A tyrosine on a helix is the lone aromatic residue in a largely polar patch of the target, an HMA domain-containing protein from Bacteroidota. The binder is a nanobody, numbered sequentially along its chain rather than by an antibody scheme. All structures and binding effects here are computed, and none is measured.

Target: MKHQKIKGFKQLFKGTLVMLMVFLSTTSLKAQSKVETIKIVASIYCDHCKQCGSCGSRLENAVYSLKGIKRVDVDEKAKTVNVVYNPKKVTPQQIRRAIAQVGFDADDVKADPTAYTKLDECCKKQ

Starting nanobody: QVQLQESGGGLVQPGGSLRLSCAASGTDFSINHLGWYRQAPGKERELVASIDPDGDTYYAESVEGRFTISRDNVKNTLYLQMNSLKPEDTAMYYCRDFQTSSWGQGTQVTVSS

Predicted structure:
């Protein structure tokens, strides 16, 4: 009677280890991303520019000067900026401030007025 | 004056490897964000990989695990190691310096059986 208990315990212990390894494997499939993405609404105007990309390039270069930026996609027509970044090195608010410092509103962060006046006229609201 | 020159493209079979190089003058790759873009016929240019001054990298999902971006600051040169190449990787590949918004002329990669 007592020896069957020990045998059953070994069976259960082996089954538990297999289930644990399967669970660990499935949790590993959801690897933690080192990057995050945000969409920012920015006051990008290009109505009078020869090329629409010229205004977005100023914004794009400002964001790439921050650490932890991986990718910047500017859509001048939609007035949006998608930013892929490392959240351990930079925050969304730092990204918004960098955009604002070169003369564009970025969500609720208002453009620096001095920087705005230095934008090419074709990049300003007419 | 910034000049970027890509090299190392060519014709390769599926599953093969290529290493692209981008030599620079007039800019300092050691302190800049850099990237590789590609453009297939009839498509827009897309970011493939980027590297920041600290050496942190980003890869497009379509190339992650197969491509490796790196840089040699002594040679002022950016690299893209491309392994396990697929026909879908066929494109003109461009080097970019994000601080100067500079582009190279491109190097063609063709993956064909």

Each candidate makes a single replacement in the parent sequence, the best design so far. The starting nanobody has no reliable modelled placement on the target.

## Tyr58 to phenylalanine

What happens when Y58F removes a hydroxyl from CDR2, where Tyr58 has no dependable contacts to begin with? Predicted binding is essentially unchanged, and the parent sequence stays. The candidate also lacks a settled position, so the comparison says little about the hydroxyl.

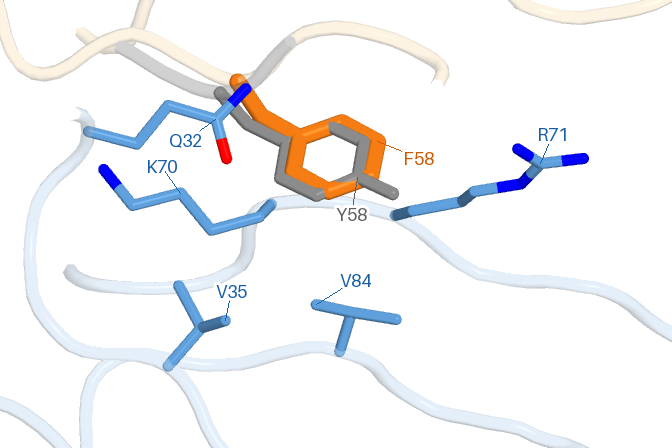
Y58F near target Gln32, Val35, Lys70, Arg71 and Val84, with the old side chain gray, the new one orange and target residues blue. Each close-up shows one of several predicted models, with close polar atoms joined by dashes; the text follows the consensus of the predictions, so the two can differ.

## Phe98 to aspartate

Phe98 in CDR3 likewise has no established partner, so how does F98D fare? It brings a large predicted gain and becomes the parent sequence. The nanobody now takes a defined position, with Asp98 against the target's Tyr64. A small polar side chain may fit here where a bulky ring cannot.

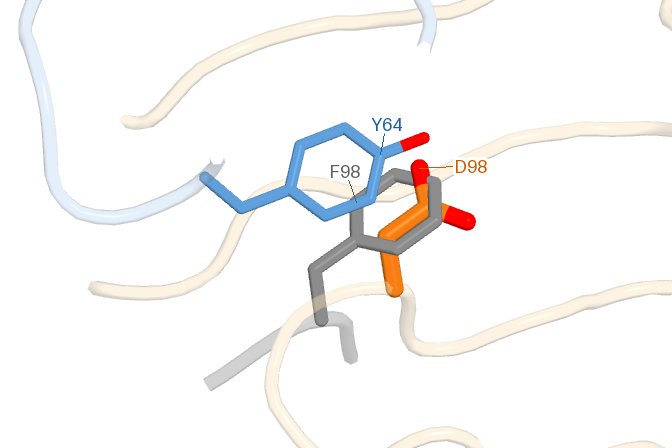
F98D beside target Tyr64.

## Ser50 to glutamate

Ser50 in CDR2 hydrogen-bonds to the backbone of target Lys70. What does S50E do? The candidate underperforms badly in silico and has no reliable placement. A short hydroxyl suits a close approach to the target's backbone, where a longer, charged side chain probably lacks room.

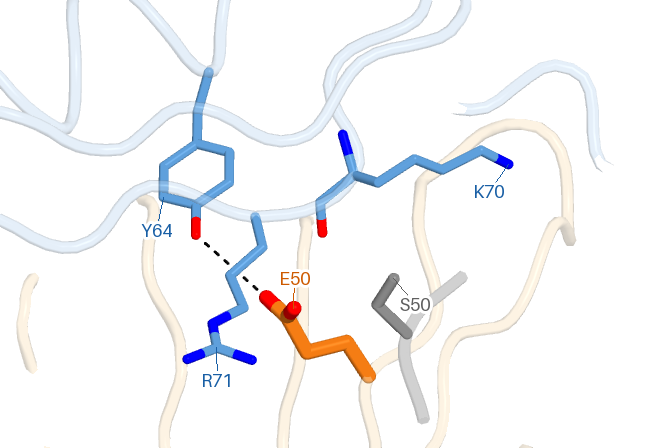
S50E with target Tyr64, Lys70 and Arg71.

## Asp98 to methionine

How does D98M, a flexible nonpolar replacement, affect the position resting on target Tyr64? Predicted binding is much weaker. Met98 still touches the tyrosine, but binder Gln99 loses its backbone hydrogen bond to target Asn61, and binder His33 leaves target Lys70. In CDR2, Tyr58 trades target Val35 for Arg71, while Asp56 gains a salt bridge to Lys70. The longer side chain may unsettle the whole fit.

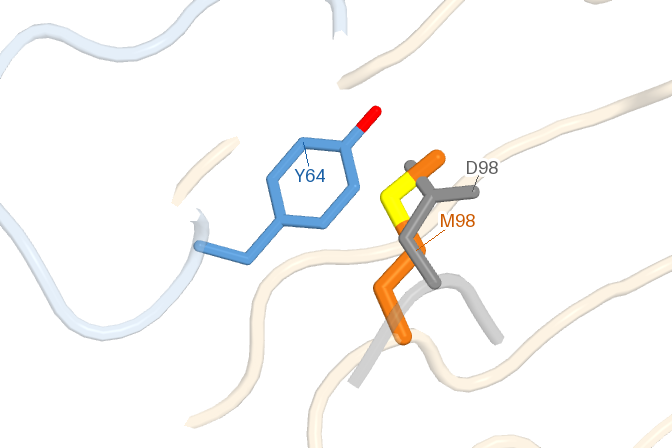
D98M beside target Tyr64.

## Gln99 to arginine

Gln99 in CDR3 hydrogen-bonds to target Asn61 through both backbone and side chain, and also to Ser65. What follows from Q99R? The result is a predicted loss. Arg99 retains only the backbone's bond to Asn61. Elsewhere, binder Asp54 gains a salt bridge to target Lys89, while binder His33 and Tyr58 lose their contacts with Lys70 and Val35, respectively. Glutamine's neutral amide seems better matched to these helix residues.

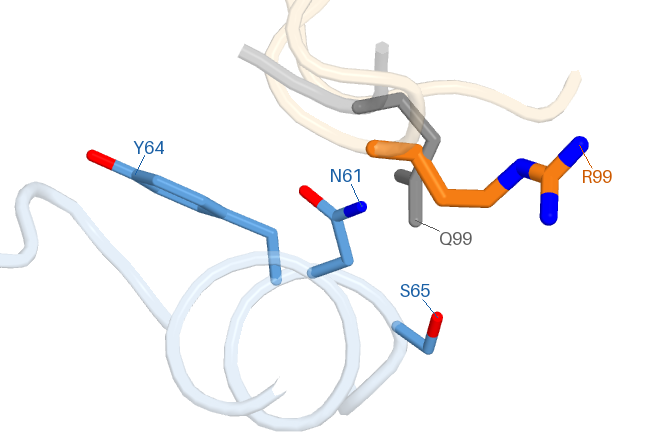
Q99R with target Asn61, Tyr64 and Ser65.

## Tyr58 to leucine

In the parent sequence, Tyr58 lies against target Gln32, Val35, Lys70 and Val84. What is the effect of Y58L? It is predicted to weaken binding greatly. Leu58 touches only Lys70 and Arg71, and the nanobody shifts, losing contacts that include Ser50's bond to the target backbone. A branched side chain probably cannot cover the surface that the flat ring spans.

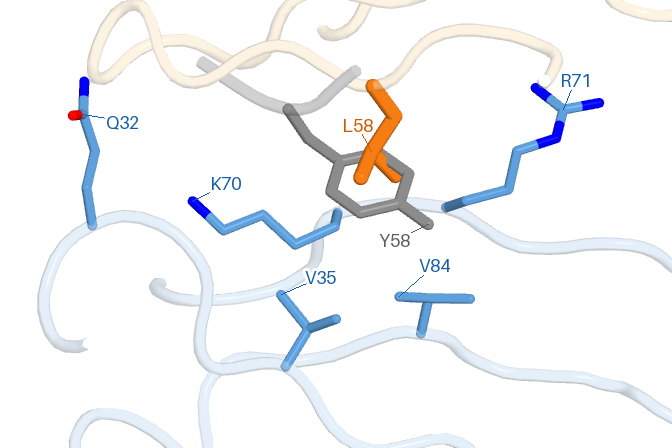
Y58L with target Gln32, Val35, Lys70, Arg71 and Val84.

## Asp98 to leucine

D98L gives the binder's contact with target Tyr64 a similar branched shape but no charge. How does it compare? It underperforms in silico, though less severely than methionine. Leu98 keeps the contact, but binder His33 and Tyr58 again part from target Lys70 and Val35, and binder Asp54 switches from Lys67 to Lys89. Aspartate's polarity may matter as well as its shape.

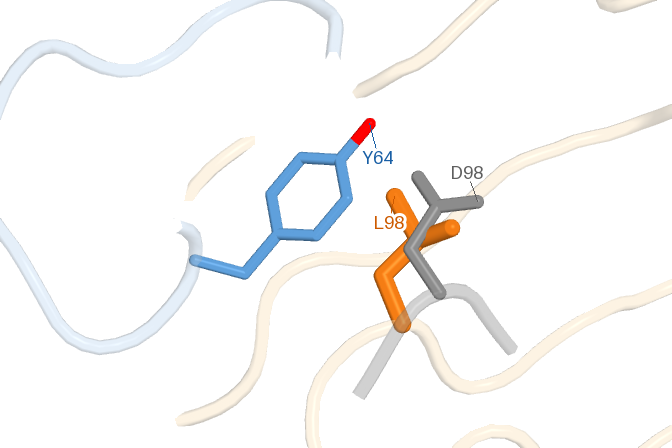
D98L beside target Tyr64.

## His33 to tyrosine

His33 in CDR1 touches target Tyr64 and Lys70 and hydrogen-bonds to the backbone of Ile69. What comes of H33Y? A large predicted loss follows, and the model no longer places the nanobody with confidence. The larger ring probably crowds this spot and cannot put a hydrogen-bond donor where histidine does.

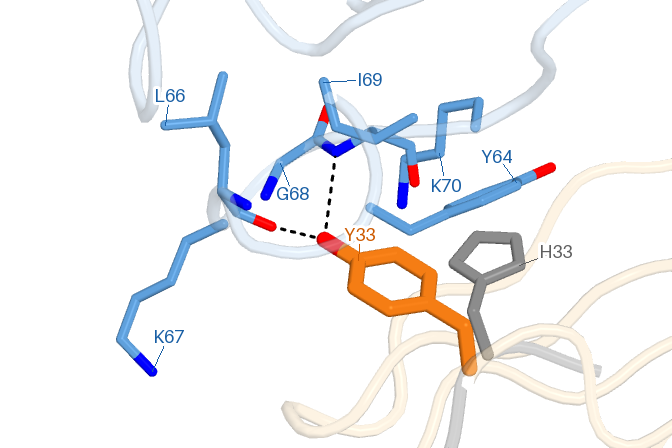
H33Y with target Tyr64 and Leu66 through Lys70.

## Gln99 to phenylalanine

What if Q99F puts an aromatic ring where the binder hydrogen-bonds to target Asn61 and Ser65? Predicted binding is far weaker. Phe99 leans on Ser65 but keeps none of those bonds, although binder Asp54 gains a salt bridge to target Lys89. As with arginine, the likely cost is the loss of the amide's bonds to the helix.

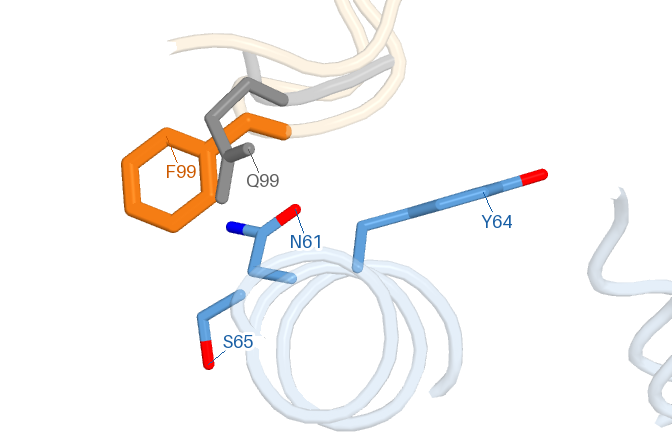
Q99F with target Asn61, Tyr64 and Ser65.

## Ser101 to alanine

Ser101 in CDR3 also hydrogen-bonds to target Asn61. What does removing its hydroxyl through S101A do? The candidate outperforms the parent sequence in silico and takes its place. Ala101 only grazes target Ser57, so the contacts do not explain the gain. The serine's bond may have been worth little against competition from water.

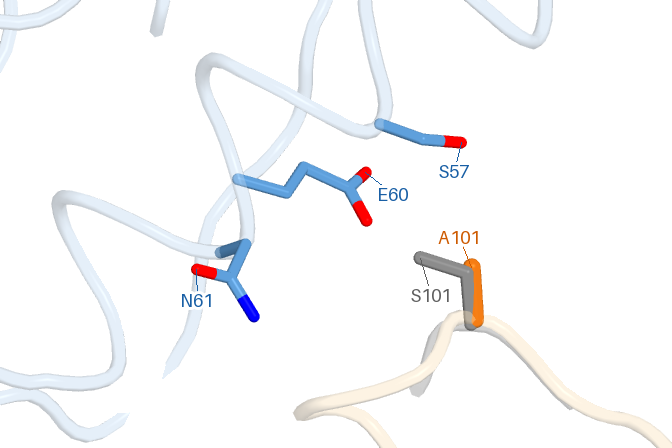
S101A with target Ser57, Glu60 and Asn61.

## Asp52 to glutamate

Asp52 in CDR2 makes no lasting contact with the target. How does lengthening it with D52E turn out? It is predicted to strengthen binding and is carried forward alongside F98D+S101A. Glu52 nestles against target Gly68, hydrogen-bonds to its backbone and forms a salt bridge with Lys70. Binder Asp56 also pairs with Lys70, and binder Asp54 moves from Lys67 to Lys89. The extra methylene apparently brings the acid within reach of its partners.

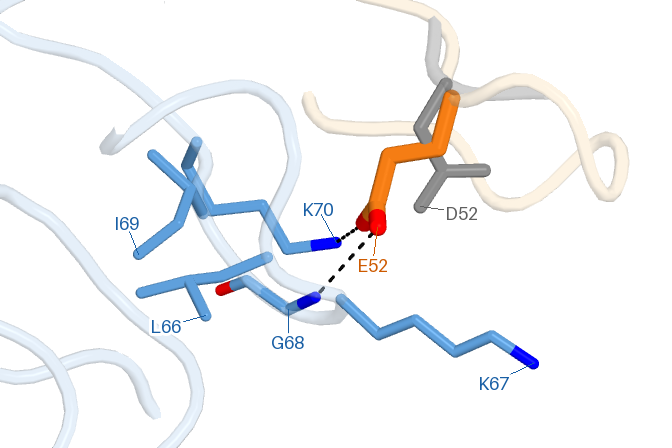
D52E with target Leu66 through Lys70.

## Asp98 to glutamate

What does the same lengthening, D98E, do to the binder residue touching target Tyr64? The predicted loss is large. Glu98 keeps that contact and nothing else visibly changes, leaving the cause unclear. Taken with the other replacements here, it suggests that the position needs shortness as well as polarity.

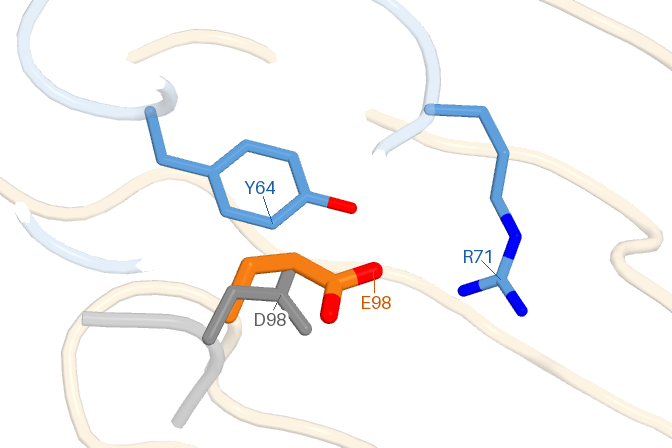
D98E with target Tyr64 and Arg71.

## Glu52 to glycine

E52G removes the side chain that engages target Gly68 and Lys70. How does the nanobody respond? Its predicted binding is much weaker. Gly52 has no persistent partner, and two new contacts fail to compensate: a backbone hydrogen bond from binder Thr57 to target Lys70, and binder Tyr58 against target Val84. Like aspartate, glycine seems to lack the necessary reach.

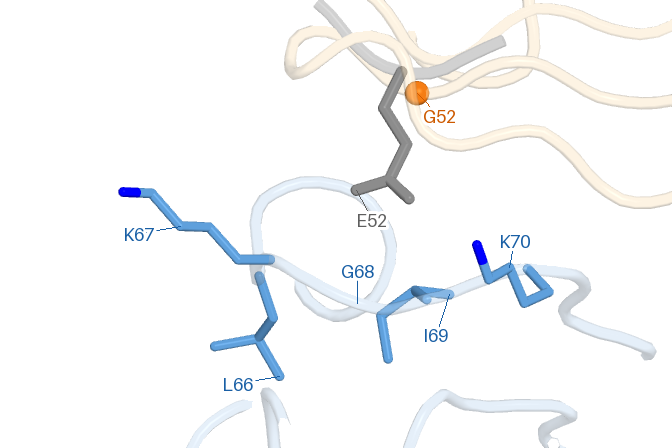
E52G with target Leu66 through Lys70.

## Asp56 to asparagine

Asp56 in CDR2 forms salt bridges with target Lys70 and Lys89. What happens when D56N keeps its size but neutralizes it? The candidate underperforms by a wide margin in silico, with no dependable bound position. Because the shape hardly changes, the negative charge between the lysines is probably what counts.

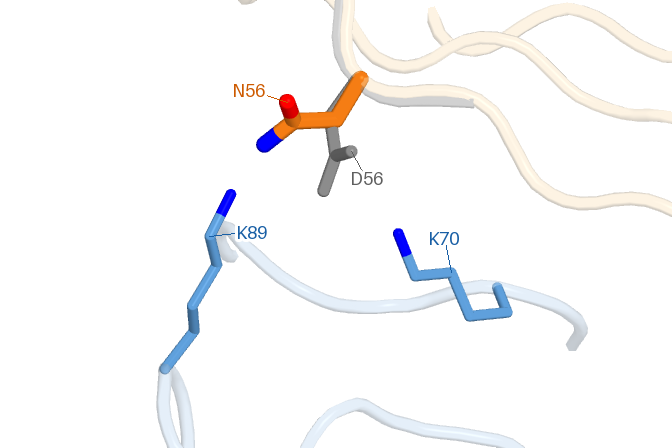
D56N, laid onto the parent's pose, with target Lys70 and Lys89.

## His33 to arginine

His33 now touches target Tyr64 and still bonds to the Ile69 backbone. How does H33R, a long, positively charged replacement, perform? It is predicted to weaken binding sharply, and the placement becomes uncertain. Both tyrosine and arginine may be too big for this space, and arginine could also be repelled by target Lys70.

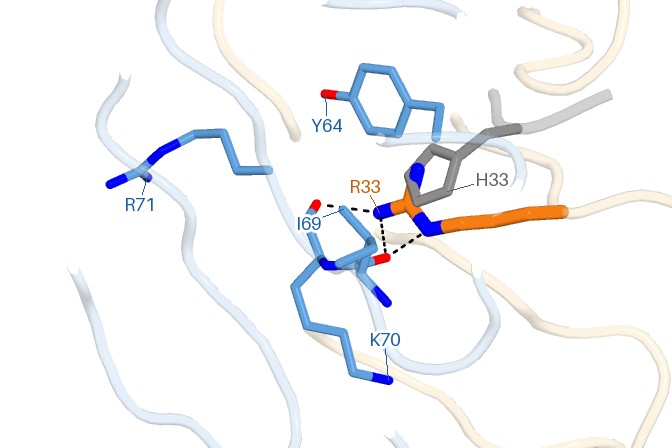
H33R with target Tyr64, Ile69, Lys70 and Arg71.

## Tyr58 to tryptophan

Tyr58 now contacts target Gln32, Val35 and Lys70. What does the larger ring of Y58W bring? The outcome is a large predicted loss. Trp58 touches the same residues, so the contacts offer no explanation. The wider ring may fit less comfortably, or the tyrosine hydroxyl may be missed.

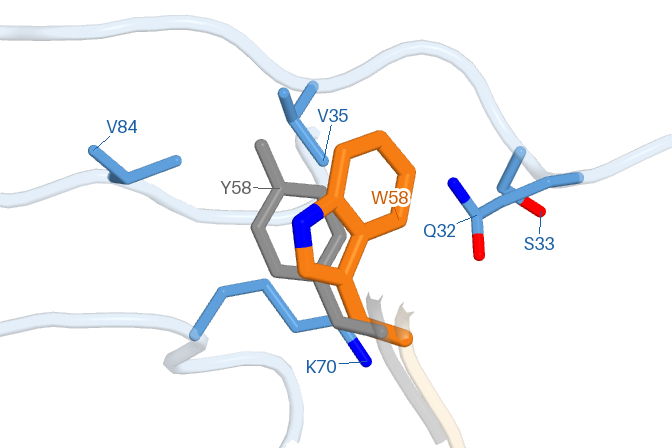
Y58W with target Gln32, Ser33, Val35, Lys70 and Val84.

## Arg96 to tyrosine

Arg96 in CDR3 forms a salt bridge with target Glu60. Where does R96Y leave the design? Predicted binding is far weaker, and no convincing complex emerges. Tyrosine cannot supply the positive charge, which suggests that this ion pair helps hold CDR3 against the helix.

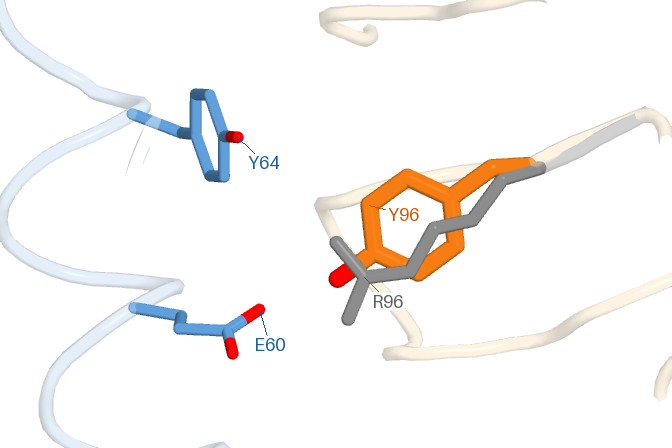
R96Y, laid onto the parent's pose, with target Glu60 and Tyr64.

## Tyr58 to aspartate

What if Y58D puts an acid where the binder's ring meets target Gln32, Val35 and Lys70? This candidate heavily underperforms in silico and has no settled position. Despite the nearby lysine, the site appears to need a broad surface against Val35 and the lysine's hydrocarbon stem, which aspartate cannot offer.

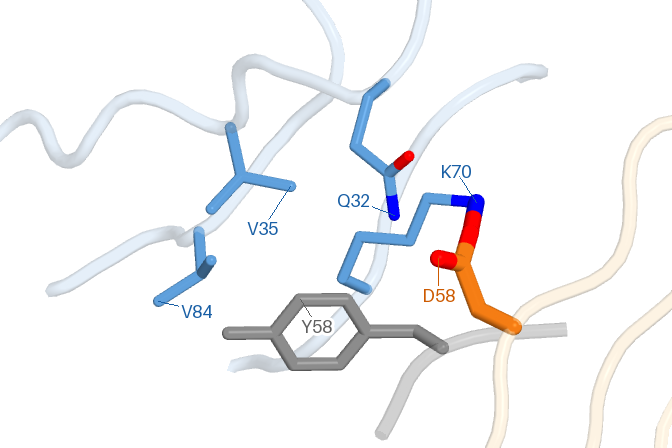
Y58D with target Gln32, Val35, Lys70 and Val84.

## What the predictions favor

The best design carries D52E+F98D+S101A. Its predicted binding is far stronger than that of the starting nanobody, and its interface is modelled with confidence.

Final nanobody: QVQLQESGGGLVQPGGSLRLSCAASGTDFSINHLGWYRQAPGKERELVASIEPDGDTYYAESVEGRFTISRDNVKNTLYLQMNSLKPEDTAMYYCRDDQTASWGQGTQVTVSS

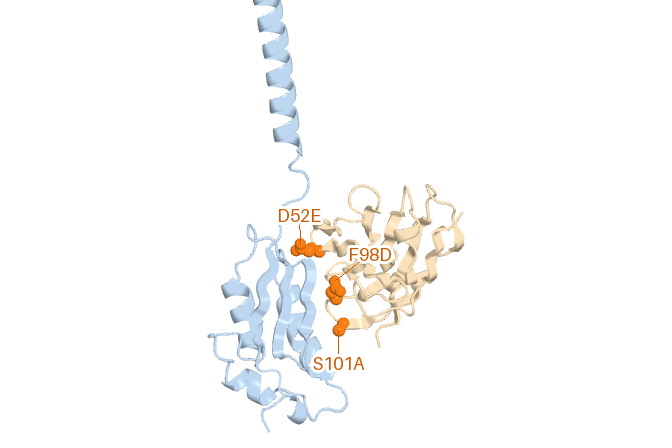
The final complex, with the target pale blue, the binder pale orange and side chains that differ from the start as orange spheres.

Along the target's helix, the predictions favor a binder with Arg96 paired to Glu60, a short acidic Asp98 against Tyr64, and the amide of Gln99 bonding to Asn61 and Ser65. Alanine is preferred to serine at binder position 101. The compact ring of binder His33 links target Tyr64 with the Ile69 backbone.

Around the target's lysines, they favor well-placed negative charge. Binder Glu52 is long enough to reach Gly68 and Lys70, Asp56 bridges Lys70 and Lys89, and Asp54 adds a pairing with Lys89. The small Ser50 bonds to the Lys70 backbone, while Tyr58 covers target Gln32, Val35 and Lys70. Phenylalanine at 58 remains an open question, having been tried only without a reliable placement. Binder Leu47 against target Arg71, and binder Tyr59 and Glu64 against target Gln32, complete the interface but are untested.

On the binder, the predictions argue against larger side chains at 33 and 50, nonpolar or longer ones at 98, shorter ones at 52, and leucine, tryptophan or aspartate at 58. They also disfavor giving up the charge at 56 or 96, or the amide at 99.